The surface that this 67-residue minibinder covered on its target, a phosphoesterase from Thermococci, was made almost entirely of loops, with prolines and aromatic rings lying among a few charged side chains. All structures and binding effects described here were computed rather than measured.

Target sequence: MKVGVLSDTHIPKAYFPPQIFEFLKKRNVQYIIHAGDITSKEFLEKLEEVAPVIAVKGNMDRIDLPEEEKIEIGNFSILILHGHQFLSLNLDNLTYKALEEEVDILVFGHTHRPYYNVVRSYGREIILLNPGSPTLPRMSEPTFAILEVSNEDIDVHFYNVFSL

Starting binder: MSVRERVFERALKVLRRIVRSGDLTEEQLRELLEAFERNVPDDASREQVIYFFRAKLYSIGYEGFHL

Predicted structure:
């Protein structure tokens, strides 16, 4: 099962290369997670044409969206939030939130920078994931991610939009 | 003249002004132009050319790129 992961697209302020839609379609993604700062309803509708979208509200969003979303994909639970709710986005705060919510993966945004880390707790792995921004990257290339979820494994793949 | 080439020439004029203002170094401009040649295909649209420069400049802290 493949899940597209986007954040901080900021449409229509930024331009979204159509090659990203094509890439997600070719990879047969079954869902798209958007970790916030979308920001137009029209863009969200465009993403829905590719696959069902699970989206949360970022600090720049005015669309009626949940602040957080918890979903299950395969045997794994995923918490999605933008991250503007924290005074500081650091490993401790992210890890504590994932432990409190009892999830396997925490997907966040806000920084416009890709981030990947695995933290072990109680013999489990917690994945902390920020896909970056495919449109307005900060101190990085423009990126998005794809999760490959099986019954026993989660693989995270980052993609540089310039290299698609 | 292709769309890519025409938009590039306009972008280059803007980039040179940014260098003159001190918001971009000559070395950064050189690196940007090299990356453009590697990453932007010959058939790129106006929007794709603008996207490239805007994303690259944004990534180094410059948000004011417009044509």
């Amino acid at each position: 099962m493949k899940v597209g992961v986007l954040s901080d697209t900021h449409i229509p302020k930024a331009y979204f290369p159509p090659q990203i839609f094509e890439f997600l379609k070719k990879r047969n993604v079954q869902y798209i997670i958007h970790a916030g700062d979308i920001t137009s309803k029209e863009f969200l509708e465009k993403l829905e044409e590719v696959a069902p979208v699970i989206a949360v509200k970022g600090n720049m969003d005015r669309i009626d969206l949940p602040e957080e979303e918890k979903i299950e994909i395969g045997n794994f639970s995923i918490l999605i939030l933008h991250g503007h709710q924290f005074l500081s986005l650091n490993l401790d705060n992210l890890t504590y939130k994932a432990l409190e919510e009892e999830v396997d993966i925490l997907v966040f945004g806000h920084t416009h920078r890709p981030y990947y880390n695995v933290v072990r707790s109680y013999g489990r792995e917690i994945i902390l994931l920020n896909p970056g921004s495919p449109t307005l990257p900060r101190m990085s290339e423009p990126t998005f991610a794809i999760l490959e979820v099986s019954n026993e494994d989660i693989d995270v793949h980052f993609y540089n939009v310039f290299s698609l | 003249m292709s769309v890519r080439e025409r938009v590039f020439e306009r972008a280059l004029k803007v980039l040179r002004r940014i260098v003159r203002s001190g918001d971009l170094t000559e070395e950064q401009l050189r690196e940007l132009l090299e990356a453009f040649e590697r990453n932007v295909p010959d058939d790129a649209s106006r929007e794709q050319v603008i996207y490239f420069f805007r994303a690259k400049l944004y990534s180094i802290g410059y948000e004011g790129f417009h044509l």

The binder docked mainly through helix 3. Its Tyr51 lay against target Tyr15, Pro17, Val161 and Phe162, while its Ala55, Tyr58 and Ser59 followed the loop around target Pro137. Binder Phe52 and Lys56, with Asn39 from helix 2, gathered around target Phe162.

In round 1, a quick pass on R6E+Y58F predicted better binding. Binder residue 58 gave up its hydroxyl and its hydrogen bond to target Arg138, but still lay against Leu136, Pro137 and Arg138 and now reached His112. Meanwhile Glu63, in a binder loop, formed a salt bridge with that arginine, plausibly replacing the lost bond. Position 6, on helix 1, made no lasting contact in either form, though its contribution was not isolated. Both substitutions entered the running best.

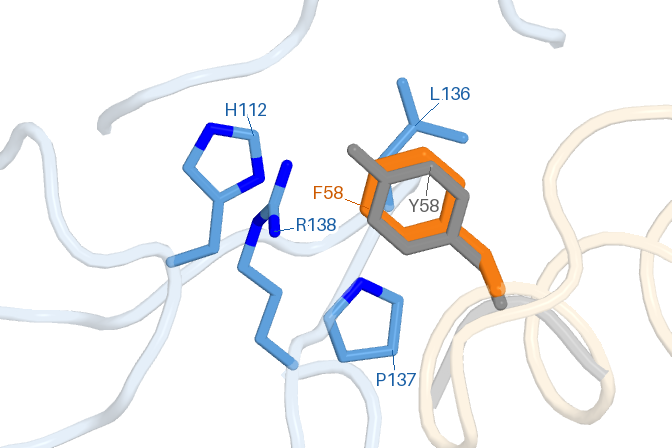
Y58F, with the old side chain gray, the new one orange, and target His112, Leu136, Pro137 and Arg138 blue. Here and below, any dashes link polar atoms that lie close in one sampled model; the text counts only contacts that most of the models share.

According to the structural model, R54V+S59A in round 2 greatly decreased binding, leaving no reliable pose. In the running best, binder Arg54 hydrogen-bonded to the backbone of target Lys13, and binder Ser59 made backbone hydrogen bonds with target Pro137 and Met139. A valine side chain cannot supply the first bond, although either change may have been responsible.

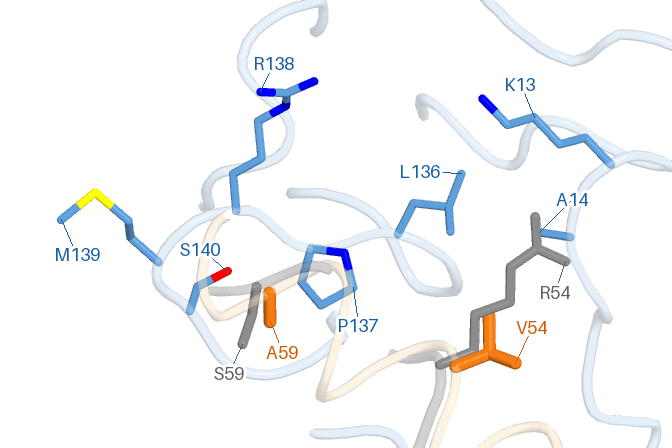
R54V+S59A laid onto the earlier pose, near target Lys13, Pro137 and Met139.

In round 3, R54Y+E63D sharply lowered predicted binding. The variant could not be placed with confidence. Tyrosine may have been too rigid to reach target Lys13 as arginine had, and aspartate, though still acidic, offered less reach toward target Arg138.

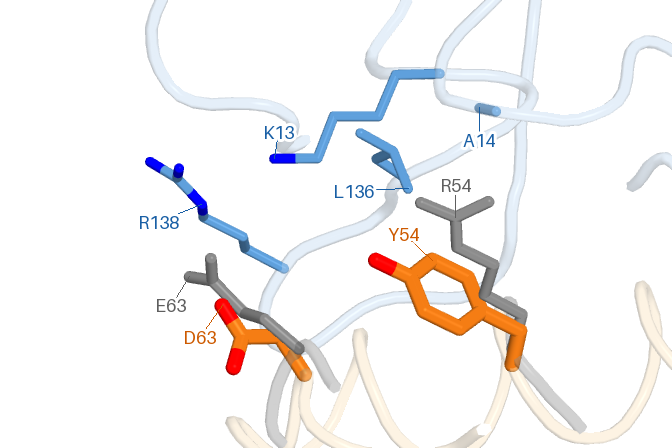
R54Y+E63D near target Lys13 and Arg138.

A quick pass on Y51I+A55T in round 4 predicted much weaker binding, with no dependable complex. Isoleucine lacked both the ring that binder Tyr51 had spread across the target and the hydroxyl suited to bonding with the backbone of target Pro134. Threonine also added a branch where binder Ala55 had met target Pro137.

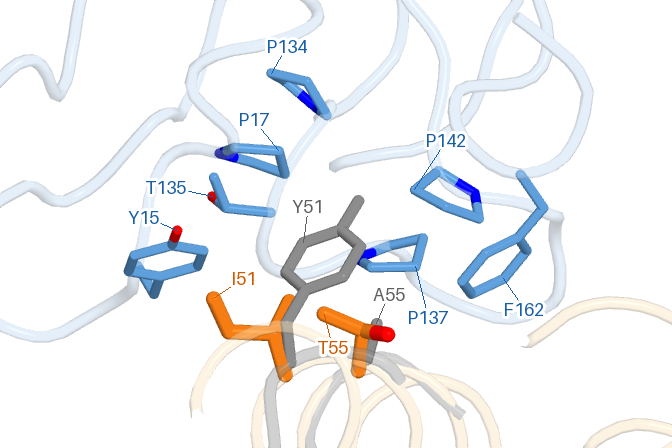
Y51I+A55T laid onto the earlier pose, near target Tyr15, Pro134 and Pro137.

According to the model, Y51I+A55F in round 5 greatly decreased binding. Docking was again uncertain. The shared loss of binder Tyr51 was an obvious suspect, but a phenyl ring could also have crowded target Pro137.

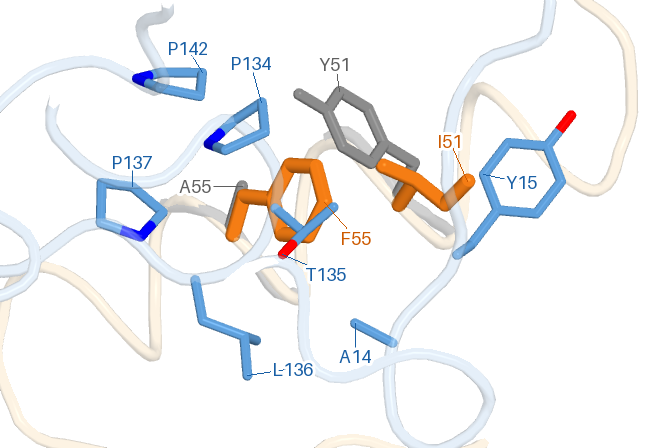
Y51I+A55F laid onto the earlier pose, near target Tyr15, Pro137 and Pro142.

In round 6, F58Y+E63L lowered computed binding steeply, and no trustworthy pose emerged. Leucine could not keep the salt bridge to target Arg138. Since the starting binder had docked with Tyr58, leucine seemed the likelier cause, though it was not tested alone.

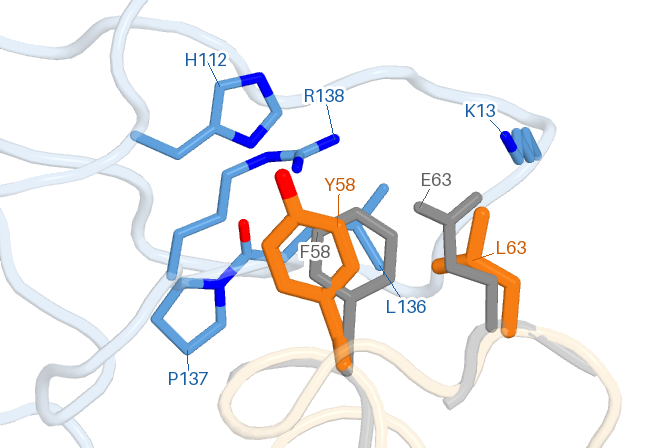
F58Y+E63L laid onto the earlier pose, near target His112 and Arg138.

A quick pass on A55V+F58E in round 7 predicted weaker binding. Binder Val55 touched target Pro142 and Phe162 as well as Pro137, and binder Gln48 met target Tyr15. Glu58 made a backbone hydrogen bond with target Met139 but lost the ring's packing. Binder Arg54 also let go of target Lys13, and binder Ser59 of target Pro137, suggesting that the helix had shifted.

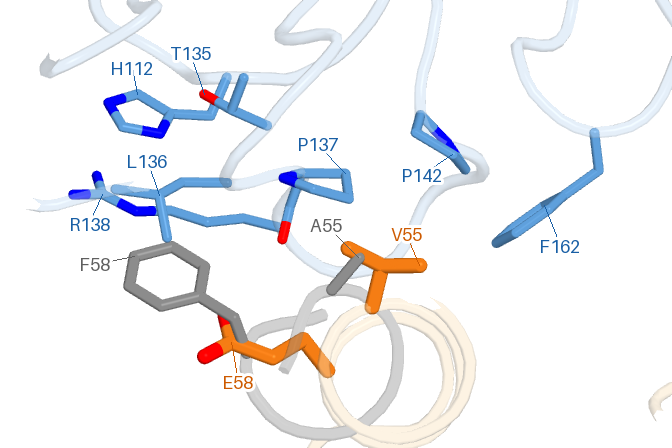
A55V+F58E near target Pro137, Arg138, Pro142 and Phe162.

According to the model, Q48G+E63Y in round 8 decreased binding. Binder Gln48 had only grazed target Gln19, and glycine merely brushed target Tyr15. Tyr63 found no steady partner in place of target Arg138. The missing salt bridge could explain the decline, as could glycine's tendency to loosen a helix.

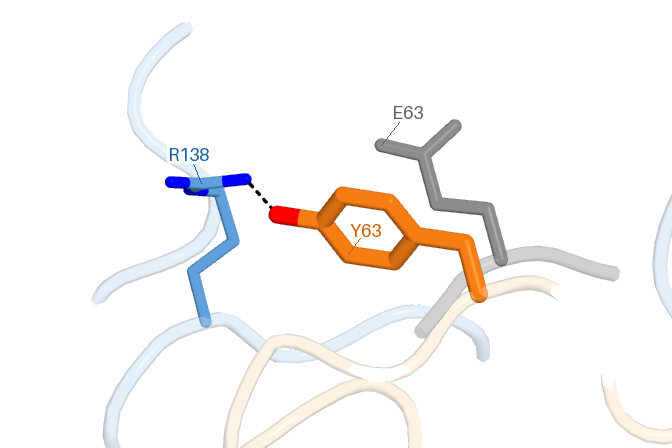
E63Y near target Arg138.

In round 9, Q48K+A55V lowered predicted binding. Lys48, like glutamine, hardly reached target Gln19. Val55 again added contacts with target Pro142 and Phe162, and binder Arg54 again lost its bond to target Lys13. The repetition suggested that extra bulk at position 55 cost a contact elsewhere.

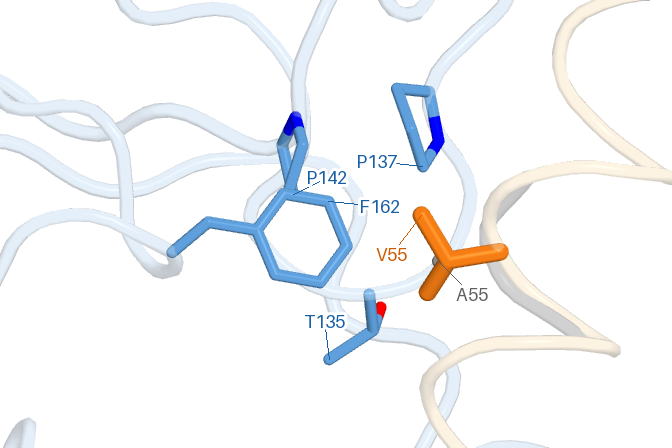
A55V near target Pro137, Pro142 and Phe162.

A quick pass on R54Y+S59Y in round 10 predicted far weaker binding, without a credible pose. The arginine that had bonded to target Lys13 was gone, and a large ring replaced a serine whose backbone had sat close against target Pro137 and Met139, where room was probably scarce.

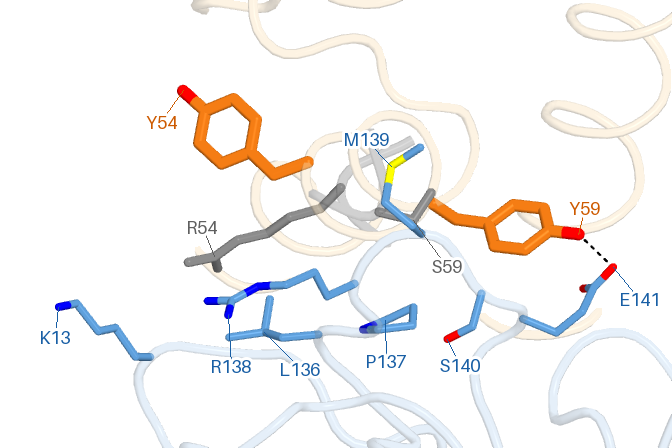
R54Y+S59Y near target Lys13, Pro137 and Met139.

According to the model, A55L+K56F in round 11 greatly decreased binding and left the docking unresolved. Binder Lys56 had both lain along target Phe162 and formed a salt bridge with target Glu141. Phenylalanine could offer only the packing, while Leu55 may have crowded target Pro137.

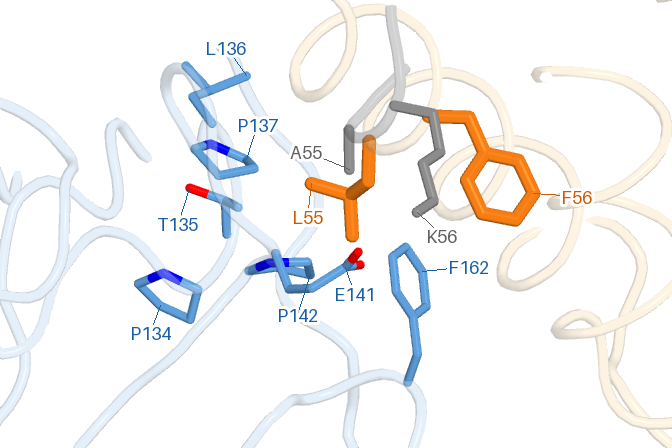
A55L+K56F laid onto the earlier pose, near target Pro137, Glu141 and Phe162.

In round 12, Y51N+S59F sharply lowered modelled binding. With no reliable pose, the explanation remained an inference: asparagine was probably too small and polar for the patch around target Pro17 and Val161, and phenylalanine too large beside target Pro137.

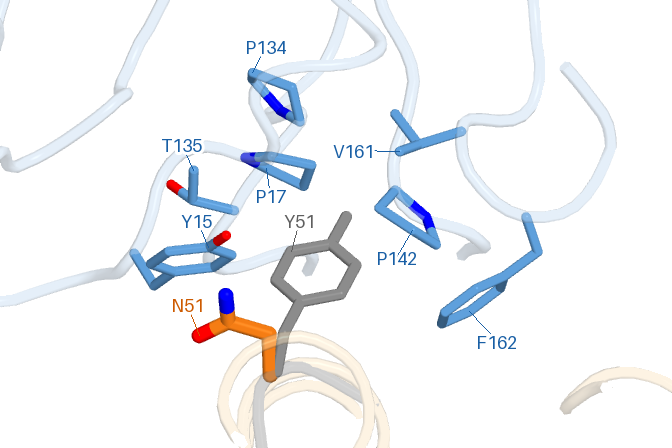
Y51N laid onto the earlier pose, near target Tyr15, Pro17, Val161 and Phe162.

A quick pass on N39H+Q48F in round 13 predicted much stronger binding. Binder His39 kept asparagine's contact with target Phe162 and added a hydrogen bond to its backbone. Phe48 settled against target Pro17 and Gln19, where glutamine had made only a glancing contact. Aromatic faces pack well on proline rings, so both changes had plausible benefits, and their shares could not be separated. Both joined R6E+Y58F in the running best.

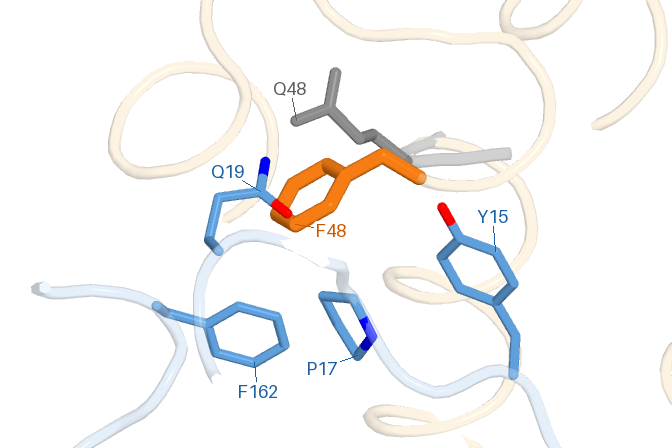
Q48F near target Pro17 and Gln19.

According to the model, H39Y+F52Y in round 14 greatly decreased binding, and the binder had no convincing placement. Both positions had touched target Phe162. Tyr39 may have lost histidine's hydrogen bond to that residue's backbone, or the new hydroxyl at position 52 may have lacked room or a polar partner.

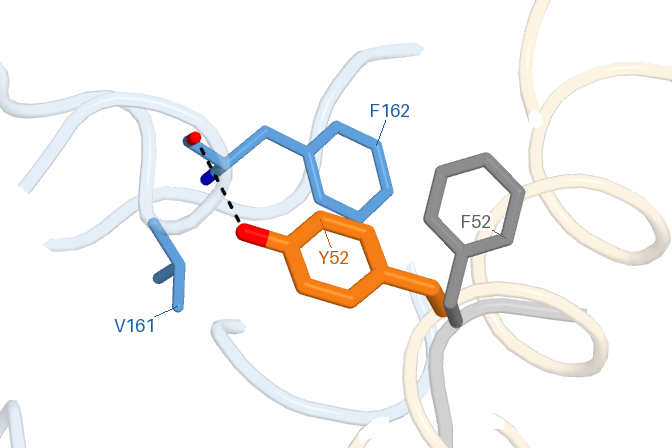
F52Y near target Val161 and Phe162.

In round 15, F48G+K56R lowered predicted binding steeply, leaving the pose in doubt. Glycine removed the ring that had covered target Pro17 and Gln19. Yet a Gly48 variant had still docked in round 8, so arginine, despite keeping the charge, may also have fitted poorly by target Glu141 and Phe162.

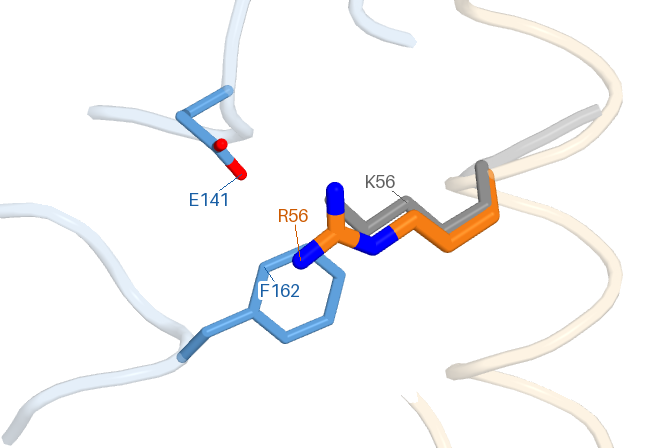
K56R near target Glu141 and Phe162.

A quick pass on R54Y+K56Y in round 16 predicted much weaker binding. Binder Tyr54 and Ile50 leaned on target Tyr15, and Tyr56 stayed on target Phe162, but the polar links to target Lys13 and Glu141 disappeared. Binder Ala55 traded target Pro137 for Phe162, and binder Phe48 left target Pro17. The new packing apparently did not repay these losses.

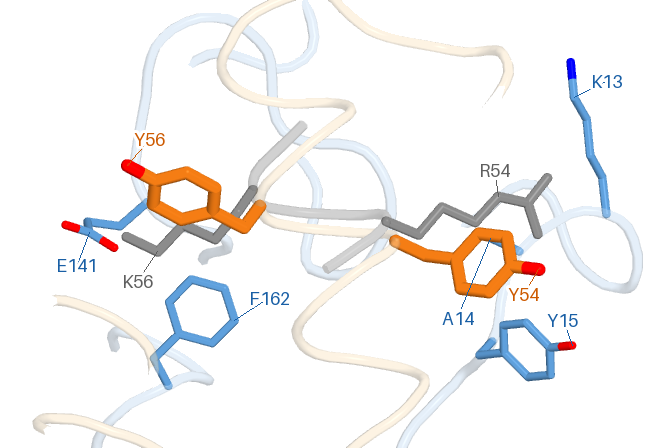
R54Y+K56Y near target Lys13, Tyr15, Glu141 and Phe162.

According to the model, A55I+F58M in round 17 greatly decreased binding. Ile55 reached target Pro137, Pro142 and Phe162, as valine had, while binder Arg54 and Ser59 lost their holds on target Lys13 and Pro137, respectively. Met58 only skimmed target Pro137, suggesting that a flexible chain was a poor substitute for a ring spanning Leu136 to Arg138.

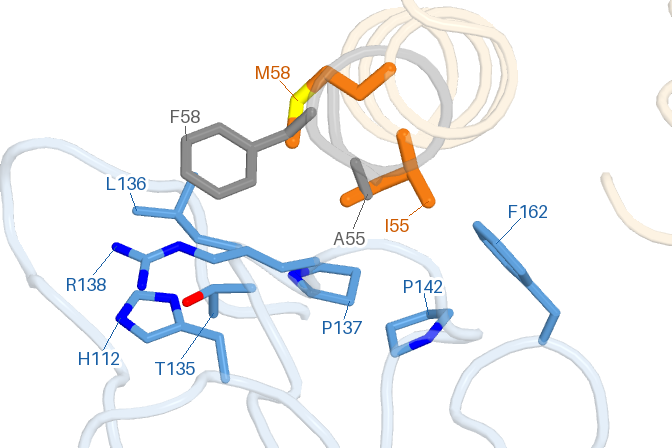
A55I+F58M near target Leu136, Pro137, Arg138 and Pro142.

The best design overall came from round 13 and carried R6E+N39H+Q48F+Y58F. It ranked far above the start in predicted binding, with a confidently modelled interface.

Final binder: MSVREEVFERALKVLRRIVRSGDLTEEQLRELLEAFERHVPDDASREFVIYFFRAKLFSIGYEGFHL

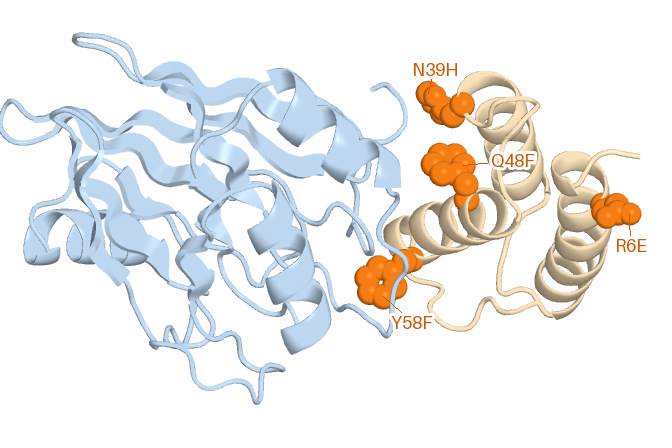
The final complex, with the target pale blue, the binder pale orange and side chains that differ from the start as orange spheres.

Because substitutions came in pairs, preferences at single positions remained inferences. The predictions favored aromatic rings along binder helix 3: Phe48 on target Pro17 and Gln19, Tyr51 among target Tyr15, Pro17, Val161 and Phe162, Phe52 on target Phe162, and Phe58 across target Leu136 to Arg138. Beside target Pro137 they favored small residues, Ala55 and Ser59.

Around that core, the preferred polar residues were binder His39 and Arg54, bonding to the target backbone at Phe162 and Lys13, and binder Lys56, pairing with target Glu141. Binder Glu63 also seemed worth keeping, although its salt bridge was not among the final contacts. The predictions argued against enlarging positions 55 or 59, removing the rings at 48, 51 or 58, and trading the charged side chains at 54 or 56 for aromatic or nonpolar ones, even where the replacement made new contacts.